# Side-chain swaps in a nanobody against a uracil-DNA glycosylase-like protein

The target is a uracil-DNA glycosylase-like domain-containing protein.

Target sequence: MQVFERFVFHNGNLYPGAIKPDSIDLKNKKMLLHERDGFNMNRIRKIAKLHPNSIWDPENADYGSLVDSVMLGFTHVTIDGWIELSKLKIAHALCKNAITKFSLNKSIESIIKRLELLKNEIQRPVLIIGFNPGDIQKFFDKIDLKLGKKYDWYIAPSVSNEKLSHNNINILGWCKSQQESLER

Starting nanobody, numbered sequentially along the chain: EVQLLESGGGEVQPGGSLRLSCAASGFTFSKAIMSWYRQAPGKQREWVSTIDDEGEAIYAESVKGRFTISRDNAKNTLYLQMSSLRAEDTAVYYCAKFEWEDDGDIQRLYIYWGQGTLVTVKP

All structures and binding effects here are computed predictions, not measurements.

## 1. Asp52Ile, Ile58Tyr and Trp100Val

Q: What do the nanobody swaps Asp52Ile and Ile58Tyr in CDR2 do alongside Trp100Val in CDR3?

A: Predicted affinity decreases sharply. Originally, Asp52 touches target Ile90, Ile58 nestles among target Tyr63, Ser86, Lys87 and Ile90, and Trp100 covers target Leu94, Cys95 and Lys96. The mutant cannot be placed reliably, and no single swap can be blamed. The start remains the working design.

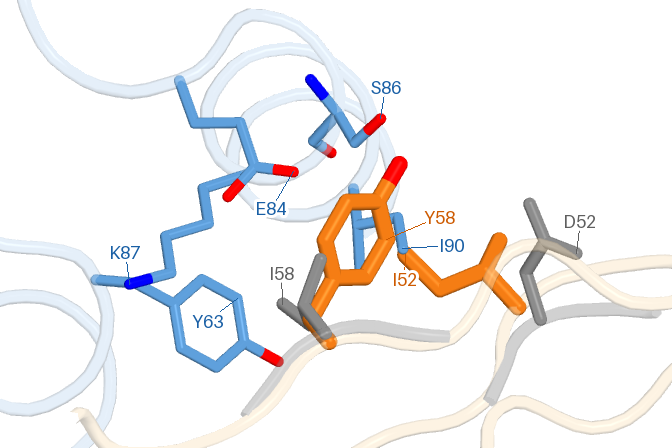
Ile58Tyr and Asp52Ile overlaid on the starting complex near target Tyr63 and Ile90, with old side chains gray, new ones orange and target residues blue. Dashes in these pictures mark polar contacts in a single prediction; only those that persist from model to model count as bonds in the text.

## 2. Trp100Lys

Q: How does Trp100Lys in CDR3 fare?

A: It brings a large increase in predicted affinity. Lysine gives up tryptophan's contacts with target Cys95 and Lys96, keeps Leu94, and hydrogen-bonds to the backbone of Ala93. Nanobody Gly104 and Gln107 gain hydrogen bonds to target Lys96 and Leu94, respectively, suggesting that the slimmer side chain lets the loop settle. The swap is kept.

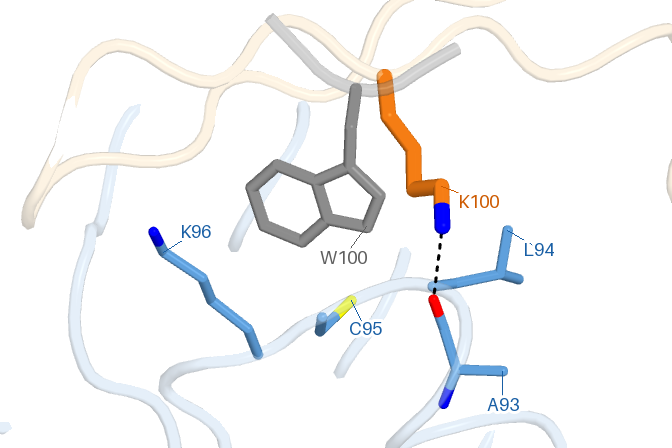
Trp100Lys beside target Ala93, Leu94, Cys95 and Lys96.

## 3. Ile111Asn

Q: What follows from Ile111Asn, further along CDR3?

A: Predicted affinity falls steeply, so isoleucine stays. It rests against target Met71, whereas the mutant yields no dependable complex. A polar amide is probably a poor partner for the greasy methionine.

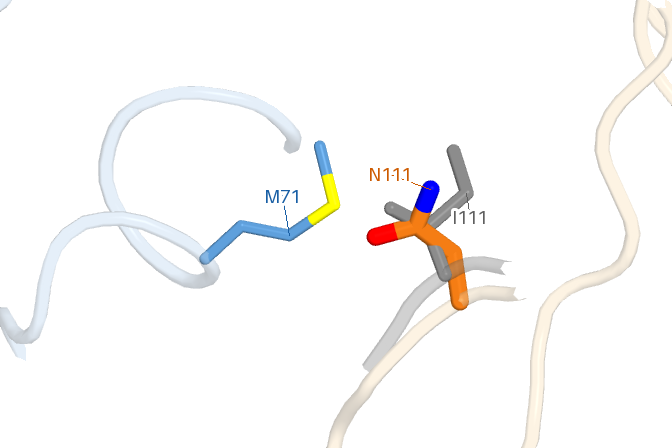
Ile111Asn overlaid on the earlier complex beside target Met71.

## 4. Ile106Thr

Q: What is the effect of Ile106Thr in CDR3?

A: Predicted affinity is essentially unchanged, and the swap is dropped. Isoleucine only grazes target Thr75 and Asn97, while threonine brushes these plus Asn53 and Lys96. Neither side chain seems to contribute much.

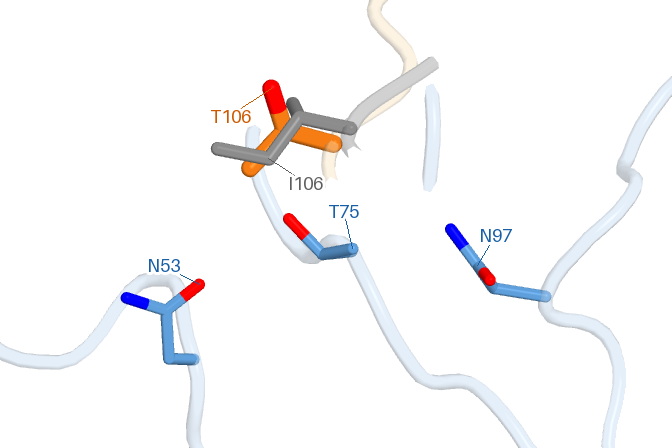
Ile106Thr near target Asn53, Thr75 and Asn97.

## 5. Glu56Leu

Q: What does Glu56Leu do in CDR2?

A: Predicted affinity increases. Glutamate hydrogen-bonds to target Ser86 and forms a salt bridge with Lys89. Leucine instead lies against both and reaches Ile90 on the same target helix. Covering this surface may be worth more than polar bonds that compete with water. Leu56 joins the working design.

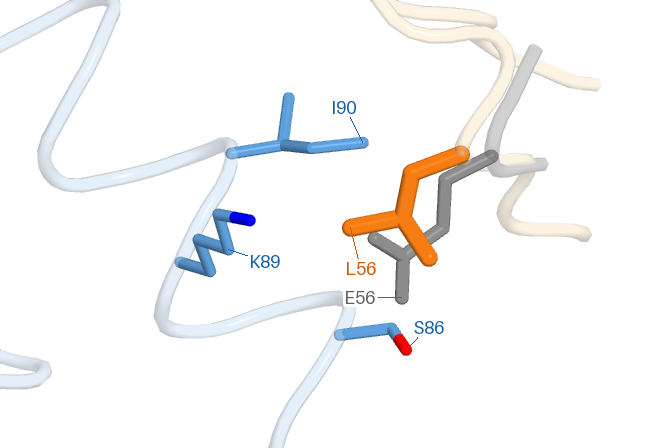
Glu56Leu with target Ser86, Lys89 and Ile90.

## 6. Ile58Gly, Ile106Pro and Gln107Ala

Q: What happens when Ile58Gly in CDR2 accompanies Ile106Pro and Gln107Ala in CDR3?

A: A large decrease in predicted affinity rules out the set, and no credible binding position emerges. Glycine removes the side chain that meets target Tyr63 and Ile90, alanine cannot make Gln107's hydrogen bonds to the backbone of target Leu94 and Lys96, and proline restricts the loop. Any of these could contribute.

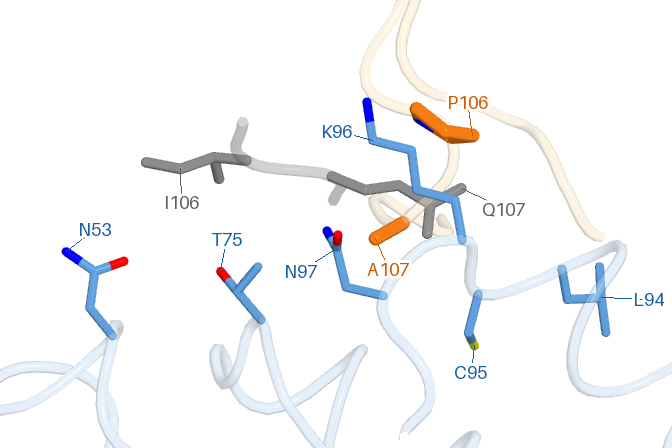
Gln107Ala and Ile106Pro overlaid on the earlier complex near target Thr75, Leu94 and Lys96.

## 7. Ile58Arg

Q: How does the design respond to Ile58Arg in CDR2?

A: Predicted affinity drops heavily, and the swap is discarded. Isoleucine fits between target Tyr63 and the helix bearing Ser86, Lys87 and Ile90. Arginine is plausibly too long and too charged for that spot, though there is no trustworthy structure of the mutant to confirm this.

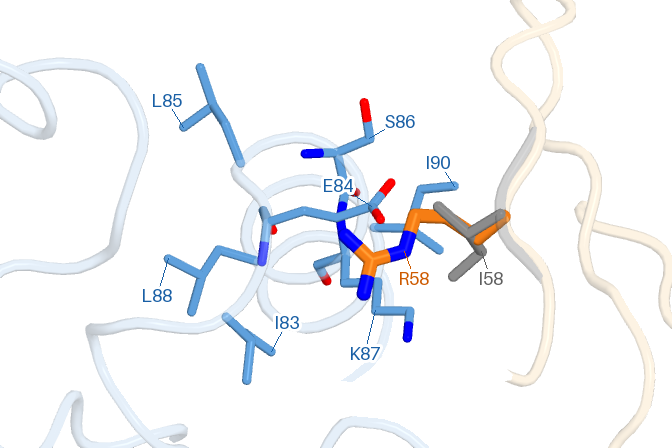
Ile58Arg overlaid on the earlier complex near target Ser86, Lys87 and Ile90.

## 8. Leu109Arg

Q: What comes of Leu109Arg in CDR3?

A: Predicted affinity decreases greatly, so leucine is retained. It contacts target Val70, Met71 and Leu94, a hydrophobic patch where burying a charge would probably be costly. Where the mutant would sit is uncertain.

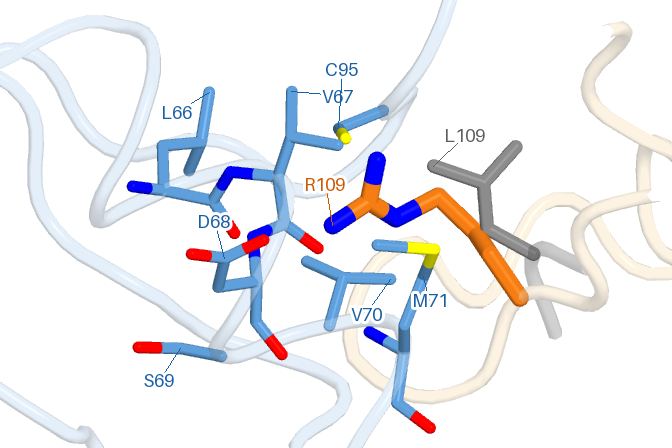
Leu109Arg overlaid on the earlier complex near target Val67, Val70 and Met71.

## 9. Ile58Thr

Q: Where does Ile58Thr in CDR2 leave the design?

A: Predicted affinity decreases, though less than with arginine. Threonine still touches target Lys87 and Ile90 but loses Tyr63 and Ser86. Nanobody Asp52 also parts from target Ile90, and nanobody Lys64 comes near the like charge of target Lys87. The smaller, more polar side chain apparently underfills the site, and Ile58 stays.

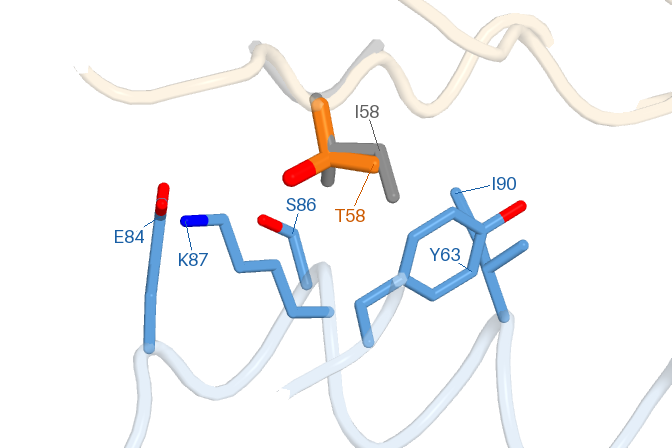
Ile58Thr among target Tyr63, Ser86, Lys87 and Ile90.

## 10. Asp105Gly

Q: How does Asp105Gly in CDR3 compare with the working design?

A: Predicted affinity holds about level, and the swap is not adopted. Asp105's backbone hydrogen bond to target Asn97 gives way to glancing contact, and nanobody Asp102 and Gly104 lose packing and a hydrogen bond, respectively, with target Lys96. These loop contacts appear dispensable here.

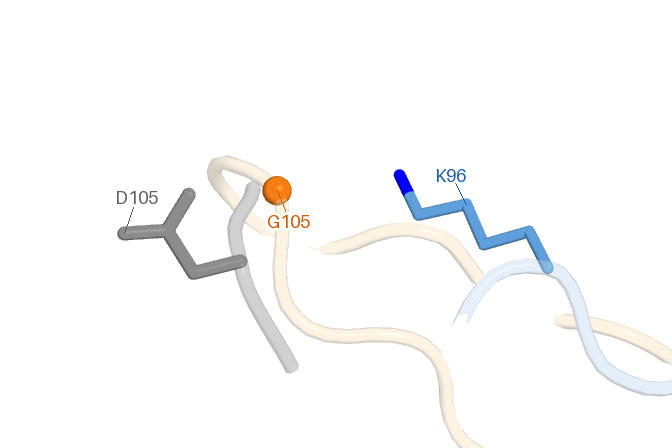
Asp105Gly beside target Lys96.

## 11. Phe98Tyr, Asp102Ser and Ile111Val

Q: What do Phe98Tyr, Asp102Ser and Ile111Val do together in CDR3?

A: They increase predicted affinity, and all are carried forward. Tyr98 preserves the ring's contacts with target Val67 and Leu94, Val111 stays against target Met71, and Ser102 gives up a salt bridge to target Lys96. Nanobody Trp47 newly touches target Gly64. These modest shifts neither clearly explain the gain nor single out a swap.

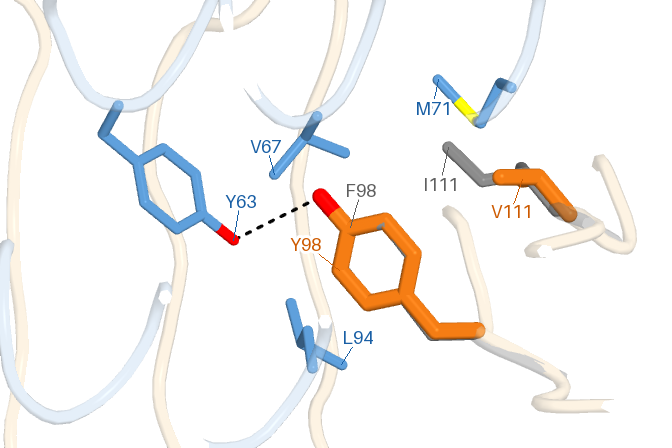
Phe98Tyr and Ile111Val with target Val67, Met71 and Leu94.

## 12. Asp52Tyr, Ile58Lys and Ser102Trp

Q: What about Asp52Tyr and Ile58Lys in CDR2, plus Ser102Trp in CDR3?

A: Predicted affinity is far lower, and none is kept. The modelled nanobody relocates: positions 52 and 58 leave target Ile90 and merely skim the area around Glu183, while Trp102 meets target Phe131. Lysine at 58 may repeat arginine's problem, but its effect is not isolated.

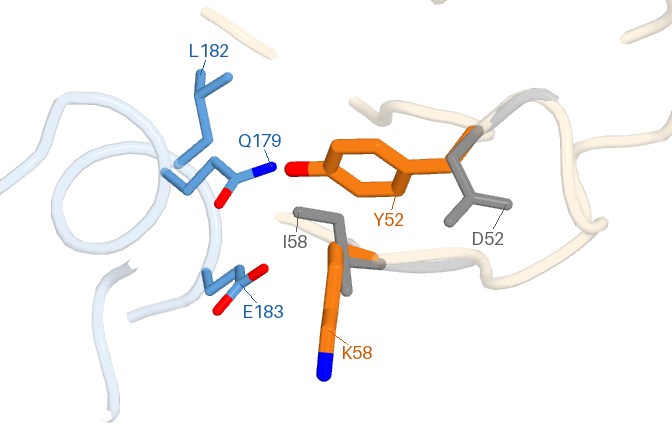
Ile58Lys and Asp52Tyr near target Gln179, Leu182 and Glu183, with the earlier nanobody superimposed on the mutant.

## 13. Tyr59Asp, Tyr98His and Gly104His

Q: How does Tyr59Asp in CDR2 combine with Tyr98His and Gly104His in CDR3?

A: The result is a steep decrease in predicted affinity, and the working design stands. In an altered binding arrangement, position 59 loses its backbone hydrogen bond to target Lys87, position 98 trades target Val67 and Leu94 for Pro133, and position 104 bonds to target Asn105 instead of Lys96. Which swap drives the move is unclear.

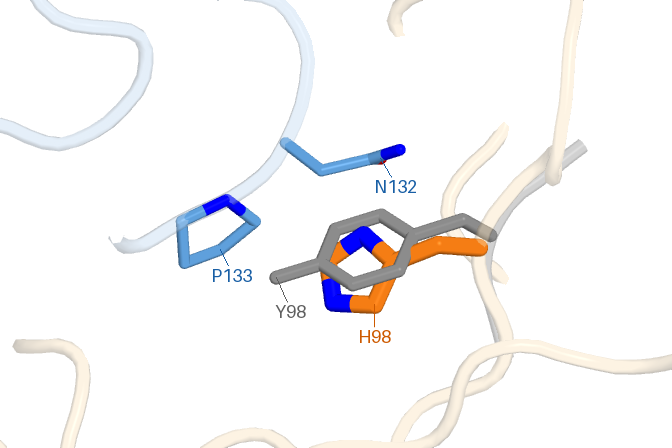
Tyr98His near target Asn132 and Pro133, with the earlier nanobody superimposed on the mutant.

## 14. Thr50Ser, Ile58Val and Val111Lys

Q: What results from Thr50Ser and Ile58Val in CDR2 with Val111Lys in CDR3?

A: Predicted affinity plunges, no convincing complex is found, and the swaps are set aside. Thr50 hydrogen-bonds to target Tyr63, which Ile58 also touches, so trimming both may loosen the fit. Lys111 would meanwhile bring a charge to target Met71, where asparagine already fares badly.

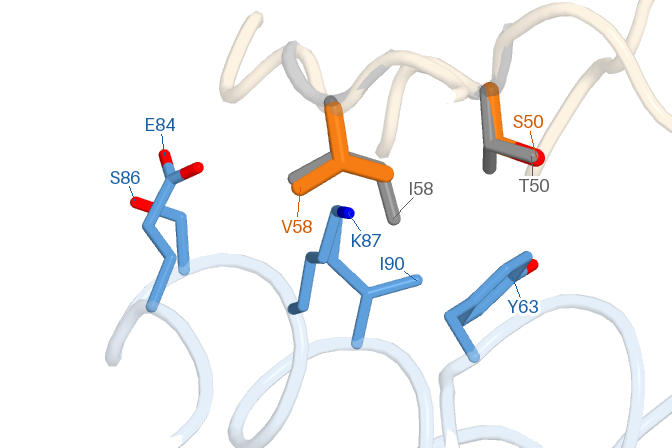
Ile58Val and Thr50Ser overlaid on the earlier complex near target Tyr63, Lys87 and Ile90.

## 15. Lys100Phe

Q: What does Lys100Phe do in CDR3?

A: Predicted affinity decreases, so lysine remains. Phenylalanine leans on target Leu94 and Lys96, but its ring cannot replace the hydrogen bond to Ala93. Nanobody Gly104 also loses its bond to target Lys96. As with tryptophan, an aromatic ring seems to suit this loop less well.

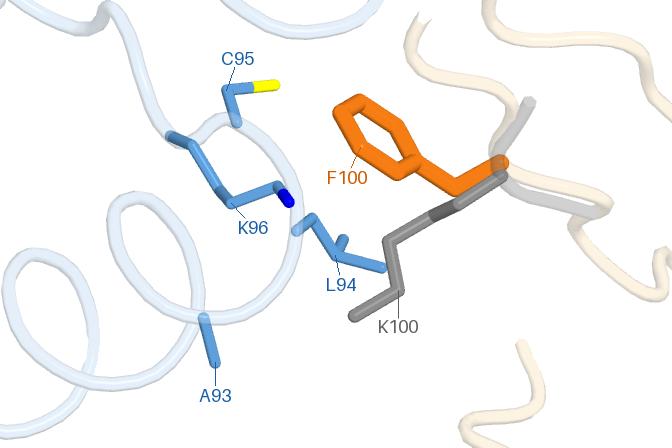
Lys100Phe beside target Ala93, Leu94 and Lys96.

## 16. Ile33Tyr, Lys100Val and Gln107Asn

Q: How does Ile33Tyr in CDR1 fare with Lys100Val and Gln107Asn in CDR3?

A: Predicted affinity barely moves, and the set is not adopted. Val100 keeps target Leu94 but loses the bond to Ala93. Tyr33 extends its position's reach from target Leu94 to Ile90 and Ala93, and Asn107 preserves glutamine's bonds to the target backbone. Gains may be offsetting losses.

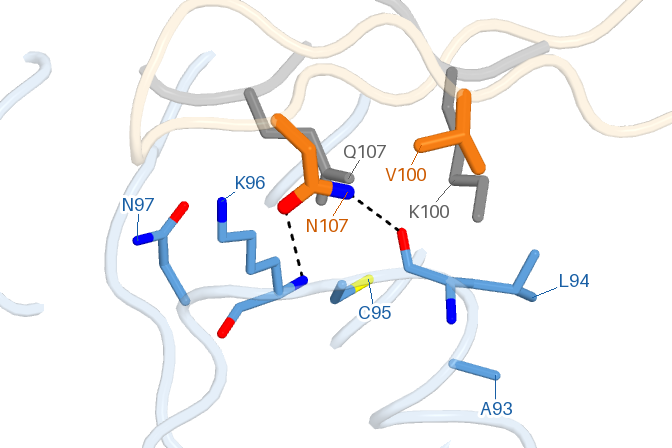
Gln107Asn and Lys100Val with target Ala93, Leu94, Cys95 and Lys96.

## What this target wants

The best design carries Glu56Leu, Phe98Tyr, Trp100Lys, Asp102Ser and Ile111Val, and its predicted affinity is far above the start's.

Final sequence: EVQLLESGGGEVQPGGSLRLSCAASGFTFSKAIMSWYRQAPGKQREWVSTIDDEGLAIYAESVKGRFTISRDNAKNTLYLQMSSLRAEDTAVYYCAKYEKESDGDIQRLYVYWGQGTLVTVKP

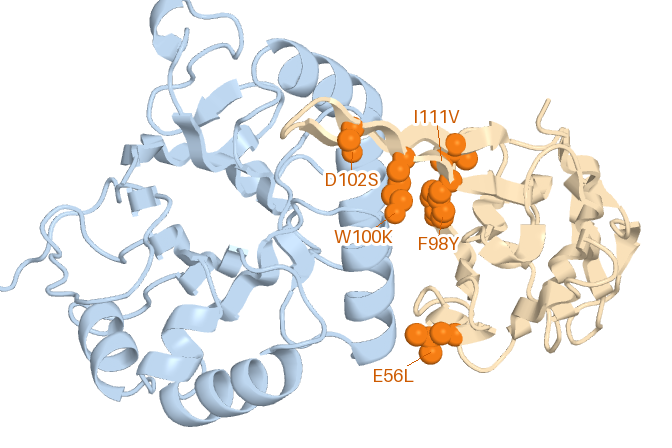
The final complex, with the target pale blue, the nanobody pale orange and side chains that differ from the start as orange spheres.

The predictions favor hydrophobic cover for the target's helices: nanobody Ile58 between target Tyr63 and Ile90, Leu56 beside target Ser86, an aromatic ring at 98 against target Val67 and Leu94, and aliphatic side chains at 109 and 111 on target Met71.

Polar contacts surround this core. Nanobody Lys100 and an amide at 107 bond to the target backbone around Ala93 to Lys96, and Thr50 bonds to target Tyr63. Framework residues Gln44, Trp47, Glu61 and Lys64 also contact the target, but their importance is untested.

Nanobody positions 105 and 106 tolerate the single swaps tried. The predictions argue against a charged or small polar residue at 58, arginine at 109, a polar side chain at 111 and an aromatic ring at 100.